Nanobody substitutions against the exodeoxyribonuclease 7 small subunit from Bacteroidota

Target sequence: MSAKKITYKDAIEELEDIVHGIENEDIDVDDLAKKVERASKLLKVCSDKLKKTEEEVDQVIKQLNEKE

Starting nanobody, numbered sequentially rather than by an antibody scheme: QVKLQQSGGGLVQPGGSLRLSCAASESIDSDYFMGWYRQAPGNQRELVATIYSDGNINYADSVKGRFTISRDNAKNTVYLQMNNLEPGDTAVYYCNLEILYIHRPSEDYWGQGTQVTVSS

Every structure and binding effect here is a computed estimate, and none has been measured.

1. Q: Binder S30 (CDR1) and Y52 (CDR2) have no known contacts, since the starting design cannot be placed reliably on the target. Should I expect S30I/Y52V to boost binding? A: No, expect no change. The mutant's position is equally uncertain, leaving no contacts to interpret. The starting design remains the baseline, the best design so far.

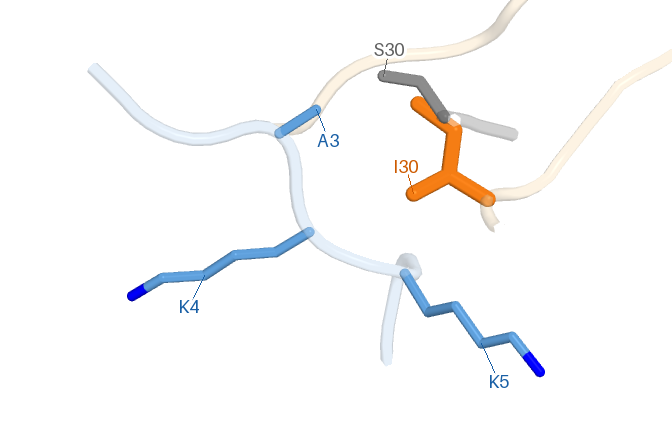
S30I near target A3, K4 and K5, with the old side chain gray, the new one orange and target residues blue. In every panel, a dashed line is a polar contact in that particular model; the text counts only contacts that most of the models share.

2. Q: N56, in CDR2, also has no defined contacts. Can the N56G mutant out-bind the baseline? A: Yes, it is predicted to, and it becomes the baseline. A credible complex appears, with the G56 backbone hydrogen-bonding to target D48. Glycine's small size and flexibility may let the loop approach the helix.

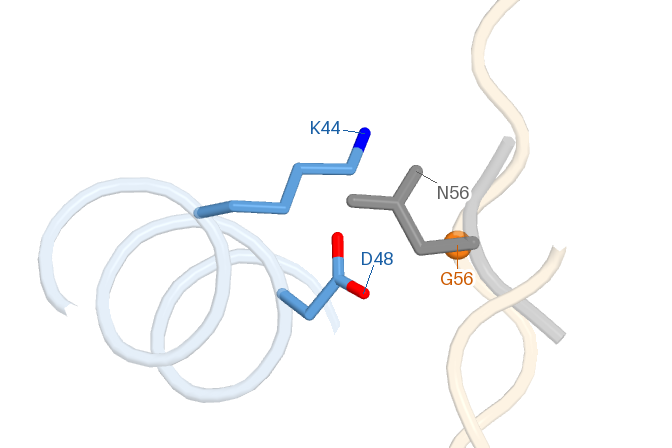
N56G with target K44 and D48.

3. Q: Binder D31 rests against target K5 and I6 and hydrogen-bonds to the I6 backbone, while R104 in CDR3 grazes target R38. If we introduced D31T/R104S, should we expect improvement? A: No, expect a decline. The mutant has no dependable placement and is dropped. Both substitutions remove a charge, but their effects cannot be separated.

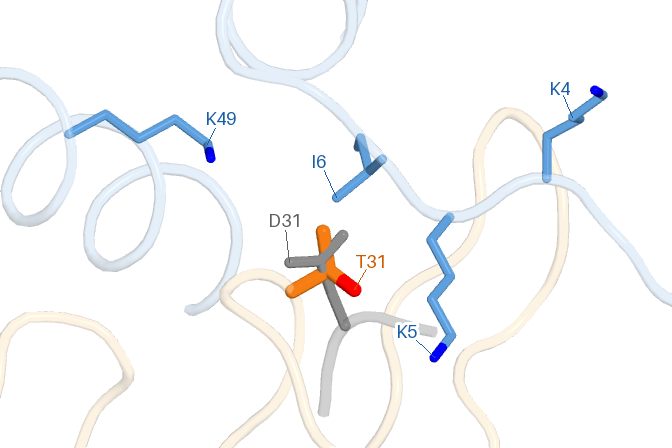
D31T with target K5, I6 and K49.

4. Q: The binder's G56 backbone bonds to target D48, and S106 in CDR3 hydrogen-bonds to target R38. Would you expect G56R/S106R to loosen the binder's hold? A: Yes, the predicted hold loosens greatly, and the baseline stays. No convincing complex forms. Arginine might crowd the helix at position 56 or repel target R38 from position 106.

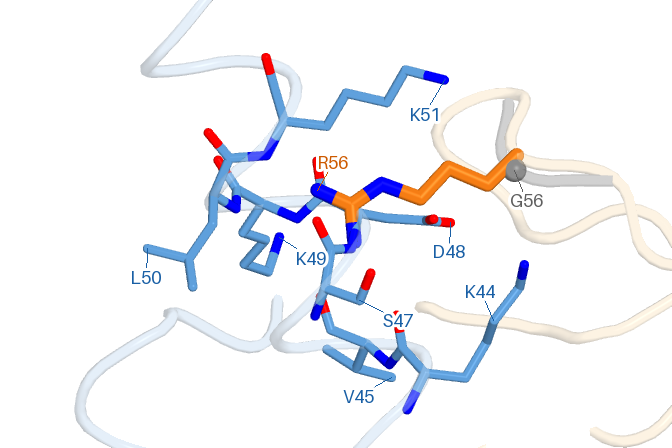
G56R overlaid on the baseline pose, near target K44, D48 and K49.

5. Q: In CDR1, D29 touches target A3 and bonds through its backbone to K5, while F33 lies against target K41, K44 and V45. E98 in CDR3 forms a salt bridge with target K41. What does D29Y/F33I/E98M do to affinity? A: It lowers predicted affinity and is discarded. The binding position becomes uncertain. Losing the aromatic ring and the charge pair around target K41 is a plausible cause, though no substitution is isolated.

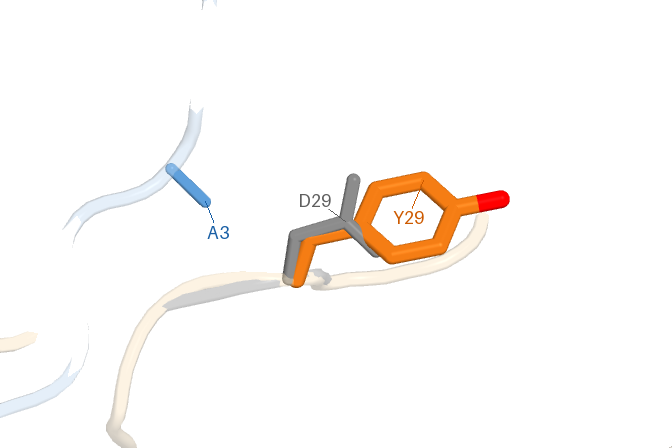
D29Y overlaid on the baseline pose, beside target A3.

6. Q: Binder D29 contacts target A3 and K5, which its neighbor S30 only brushes. Should I expect D29E/S30N to boost binding? A: No, expect no change, so the baseline stands. E29 keeps only faint contact, N30 settles against target A3, and binder I102 shifts from target I6 to E14. These gains and losses may cancel.

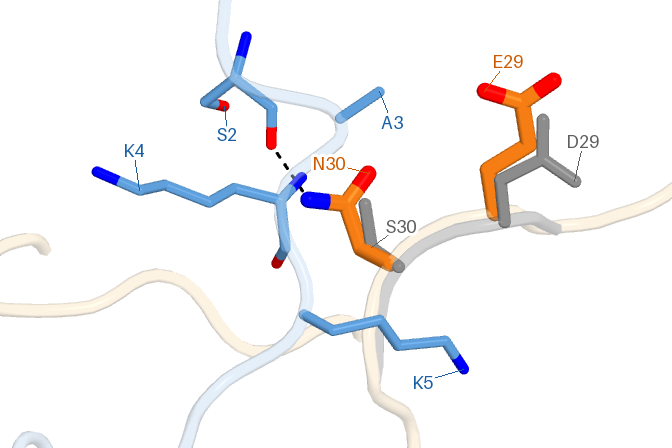
D29E/S30N with target S2, A3, K4 and K5.

7. Q: D54 in CDR2 pairs with target K49 and bonds through its backbone to target K52, while binder R104 skims target R38. Can D54E/R104G out-bind the baseline? A: No, it ties in the prediction and is not kept. E54 retains the backbone bond and moves its salt bridge to target K52. G104 still skims R38, and binder I102 reaches target K4. One lysine partner seems about as useful as the other.

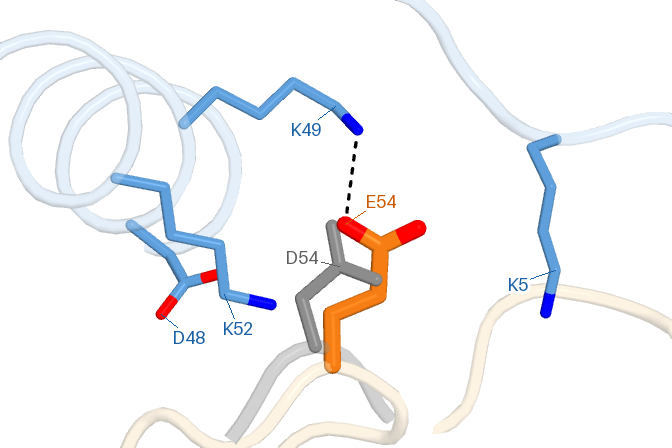
D54E with target K5, D48, K49 and K52.

8. Q: Y101 in CDR3 hydrogen-bonds through its backbone to target R38. If we introduced Y101F, should we expect improvement? A: No, expect no meaningful change, and the baseline keeps tyrosine. F101 makes the same backbone bond, suggesting that the hydroxyl contributes little.

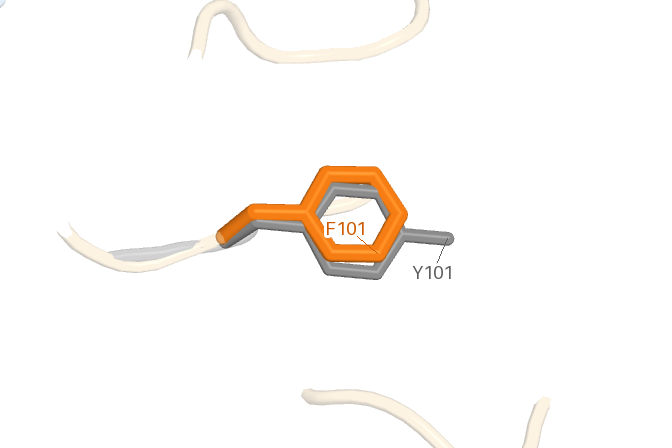
Y101F, with no target residue close enough to draw.

9. Q: Binder S30 lightly touches target A3 and K5, and S53 in CDR2 has no consistent partner. Would you expect S30R/S53D to loosen the hold? A: No, the predicted hold tightens, giving a new baseline. R30 lies against target A3, and D53 forms a salt bridge with target K52. These gains apparently outweigh D53's proximity to acidic target D48 and the loss of binder D54's bonds to both lysines.

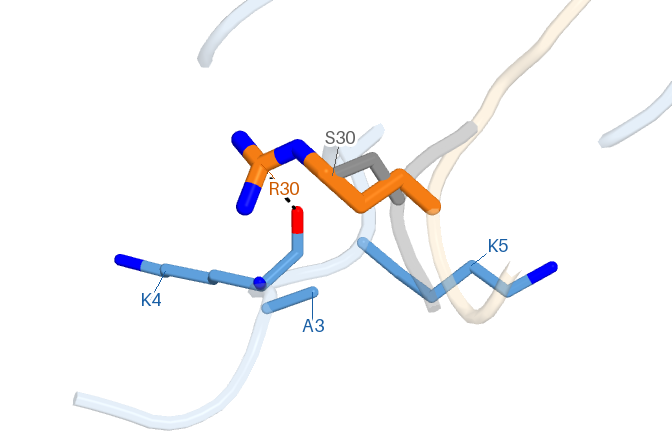
S30R with target A3, K4 and K5.

10. Q: Binder F33 covers target K41, K44 and V45, while D53 pairs with target K52 and sits near D48. What does F33A/D53N do to affinity? A: It lowers modelled affinity, so the baseline stays. A33 has no lasting contact, and N53 only grazes target K5. CDR2 makes new contacts with target K44 and D48, but binder L100 leaves target I6. Losing both the ring's nonpolar contact and a salt bridge probably explains the decline.

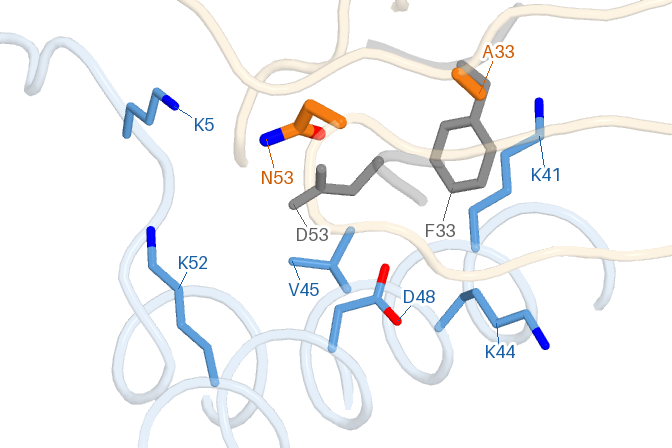
F33A/D53N with target K5, K41, K44, V45, D48 and K52.

11. Q: Binder F33 rests on target K41, K44 and V45, and H103 in CDR3 touches target E14 and bonds to it through the backbone. Should I expect F33D/H103Y to boost binding? A: No, expect a decline. The mutant cannot be placed reliably and is set aside. Aspartate seems a poor match for valine and the lysines' nonpolar stems, and every mutant lacking F33 has fared worse. The tyrosine's own effect is unresolved here.

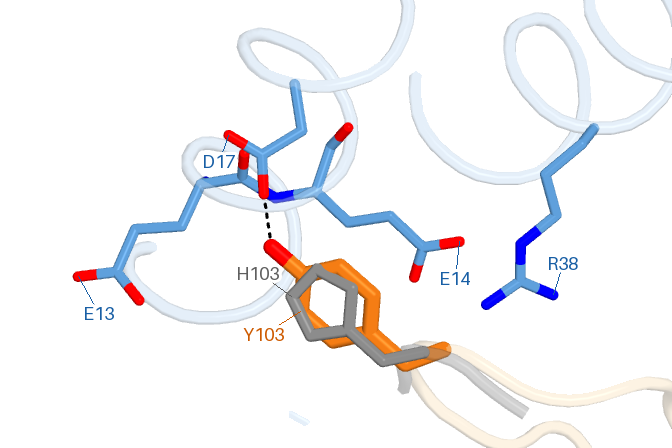
H103Y with target E13, E14, D17 and R38.

12. Q: Binder D31 touches target I6, bonds to its backbone and now pairs with target K49, while the Y101 backbone bonds to target R38. Can D31Q/Y101K out-bind the baseline? A: No, it is predicted to fall far short and is dropped. No clear binding position survives. Glutamine may be too long for the I6 backbone bond, or lysine may be unwelcome near target R38.

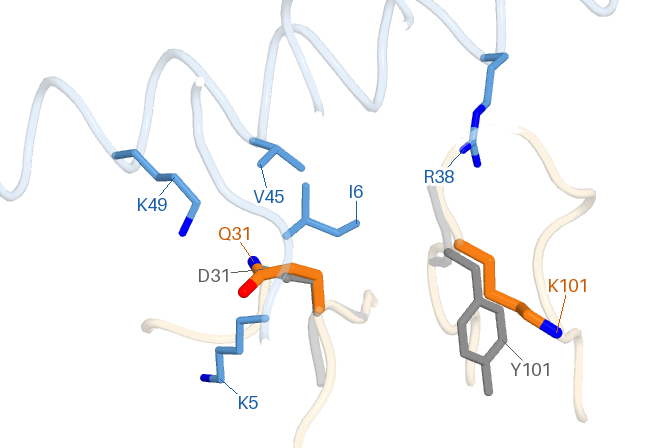
D31Q/Y101K with target K5, I6, R38 and K49.

13. Q: In CDR2, D54 sits near the like charge of target D48, and N58 touches target K44. Binder H103 contacts target E14. If we introduced D54E/N58D/H103Y, should we expect improvement? A: Yes, improvement is expected, and this becomes the baseline. E54 has no stable contact, while D58 adds a salt bridge to target K44. Y103 keeps the E14 contacts, hydrogen-bonds to the backbone of target E13 and E14, and both touches and hydrogen-bonds to target D17. Eased repulsion, the new charge pair and tyrosine's reach could all contribute.

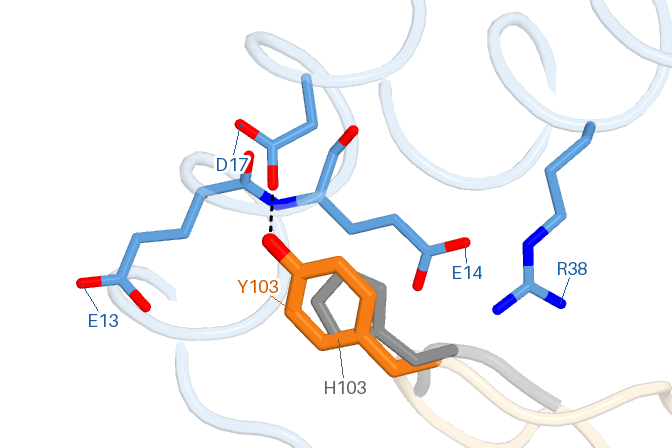
H103Y with target E13, E14, D17 and R38.

14. Q: Binder Y103 engages target E13, E14 and D17. Would you expect Y103L to loosen the hold? A: Yes, it loosens in the prediction, so tyrosine stays. L103 keeps only its backbone bond and packing with target E14. This single substitution suggests that tyrosine's length and hydroxyl matter, since leucine's side chain cannot hydrogen-bond to this acidic patch.

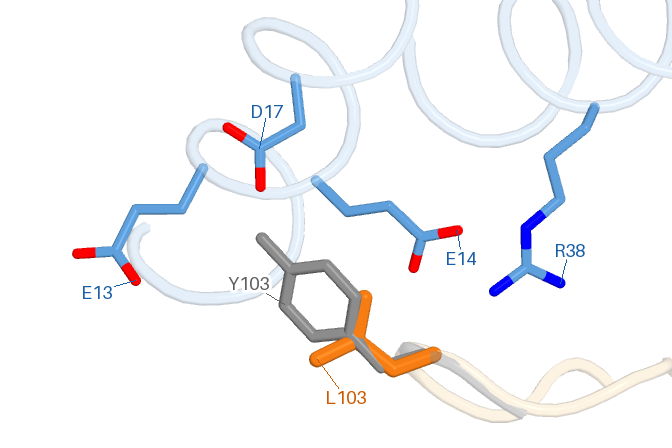
Y103L with target E13, E14 and D17.

15. Q: Binder D31 holds target I6 and pairs with K49, while Y52 lies against target V45 and D48. What does D31T/Y52R do to affinity? A: It raises predicted affinity, making a new baseline. T31 preserves the I6 contacts but gives up the salt bridge. R52 lies along target K44 and pairs with target D48. Binder D53 moves away from D48, swapping target K52 for K5, and E54 now touches D48, though binder L100 leaves target I6. Better charge matching around D48 is the likeliest benefit. D31T also appeared in the declining third mutant, so its effect may depend on its neighbors.

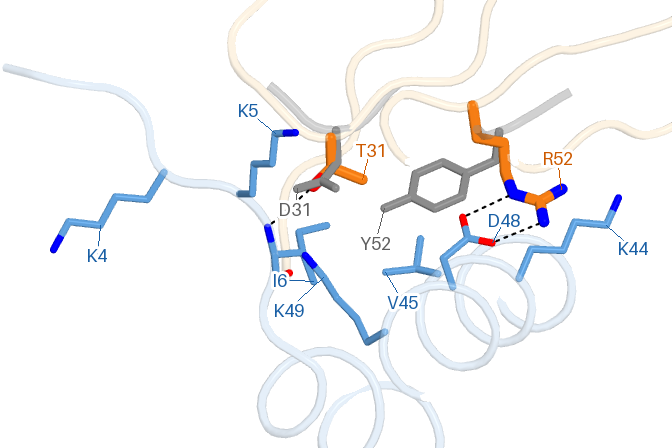
D31T/Y52R with target K5, I6, K44, V45, D48 and K49.

16. Q: Binder E54 now touches target D48 and pairs with K49, D58 pairs with target K44, and Y103 engages target E13, E14 and D17. Should I expect E54Y/D58N/Y103H to boost binding? A: No, expect a steep decline. The mutant lacks a trustworthy placement and is discarded. Removing two salt-bridging acids and the tyrosine hydroxyl probably weakens both ends of the interface.

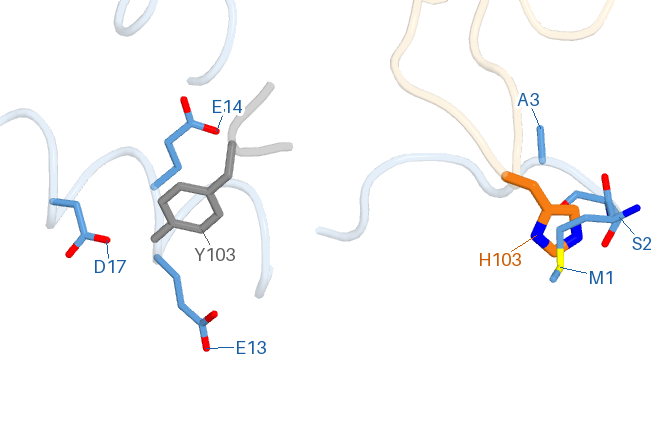
Y103H overlaid on the baseline pose, near target E13, E14 and D17.

17. Q: Binder E54 rests against target D48 and forms a salt bridge with K49. Can E54H out-bind the baseline? A: No, it is predicted to fall far short, and glutamate stays. This substitution alone leaves the binding position uncertain. Mostly neutral histidine cannot replace the charge pair, suggesting that this baseline depends on an acid near the target's lysines.

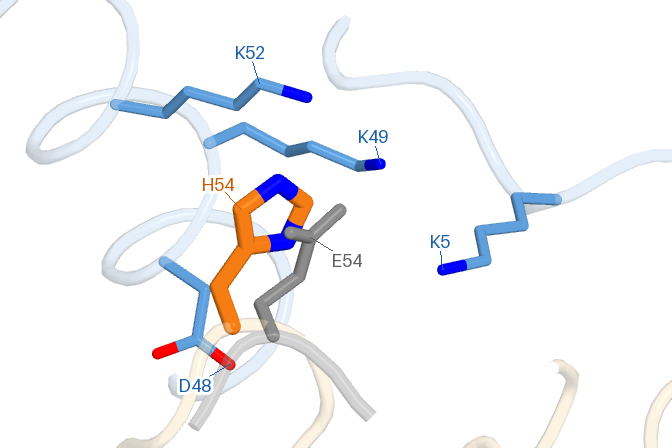
E54H overlaid on the baseline pose, near target K5, D48, K49 and K52.

The best design is mutant 15, which carries S30R/D31T/Y52R/S53D/D54E/N56G/N58D/H103Y. It is predicted to bind far better than the start, with moderate confidence in its interface.

Final sequence: QVKLQQSGGGLVQPGGSLRLSCAASESIDRTYFMGWYRQAPGNQRELVATIRDEGGIDYADSVKGRFTISRDNAKNTVYLQMNNLEPGDTAVYYCNLEILYIYRPSEDYWGQGTQVTVSS

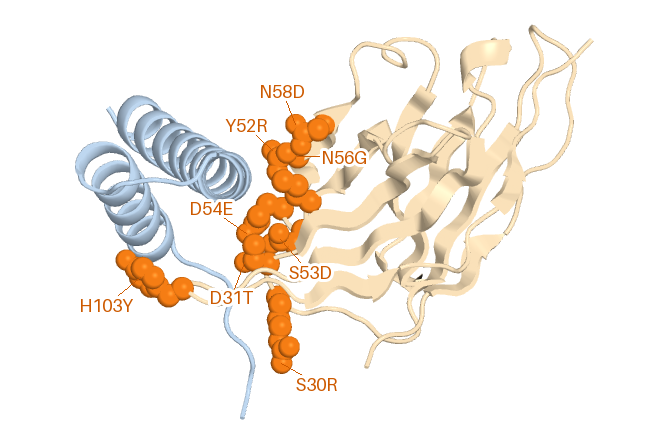
The final complex, with the target pale blue, the binder pale orange and side chains that differ from the start as orange spheres.

Against this target, the predictions favor charge matching along the lysine-rich helix: binder E98 for target K41, D58 for K44, E54 for K49 and R52 for D48. They also favor an aromatic ring at binder position 33 over target K41, K44 and V45, and glycine at 56, which first yielded a credible complex.

At the target's N-terminal loop, the favored design places R30 against A3, D53 opposite K5 and a short hydrogen-bonding residue, T31, at the I6 backbone. The acidic patch of target E13, E14 and D17 suits binder Y103, with I102 alongside on target D10 and E14. Binder position 101 reaches target R38 through its backbone and accepts tyrosine or phenylalanine.

The clearest substitutions to avoid, each predicted to weaken binding on its own, are histidine at binder position 54 and leucine at 103. Evidence from combined substitutions also argues against replacing F33, putting arginine at 56, or adding positive charge at 101 or 106, near target R38.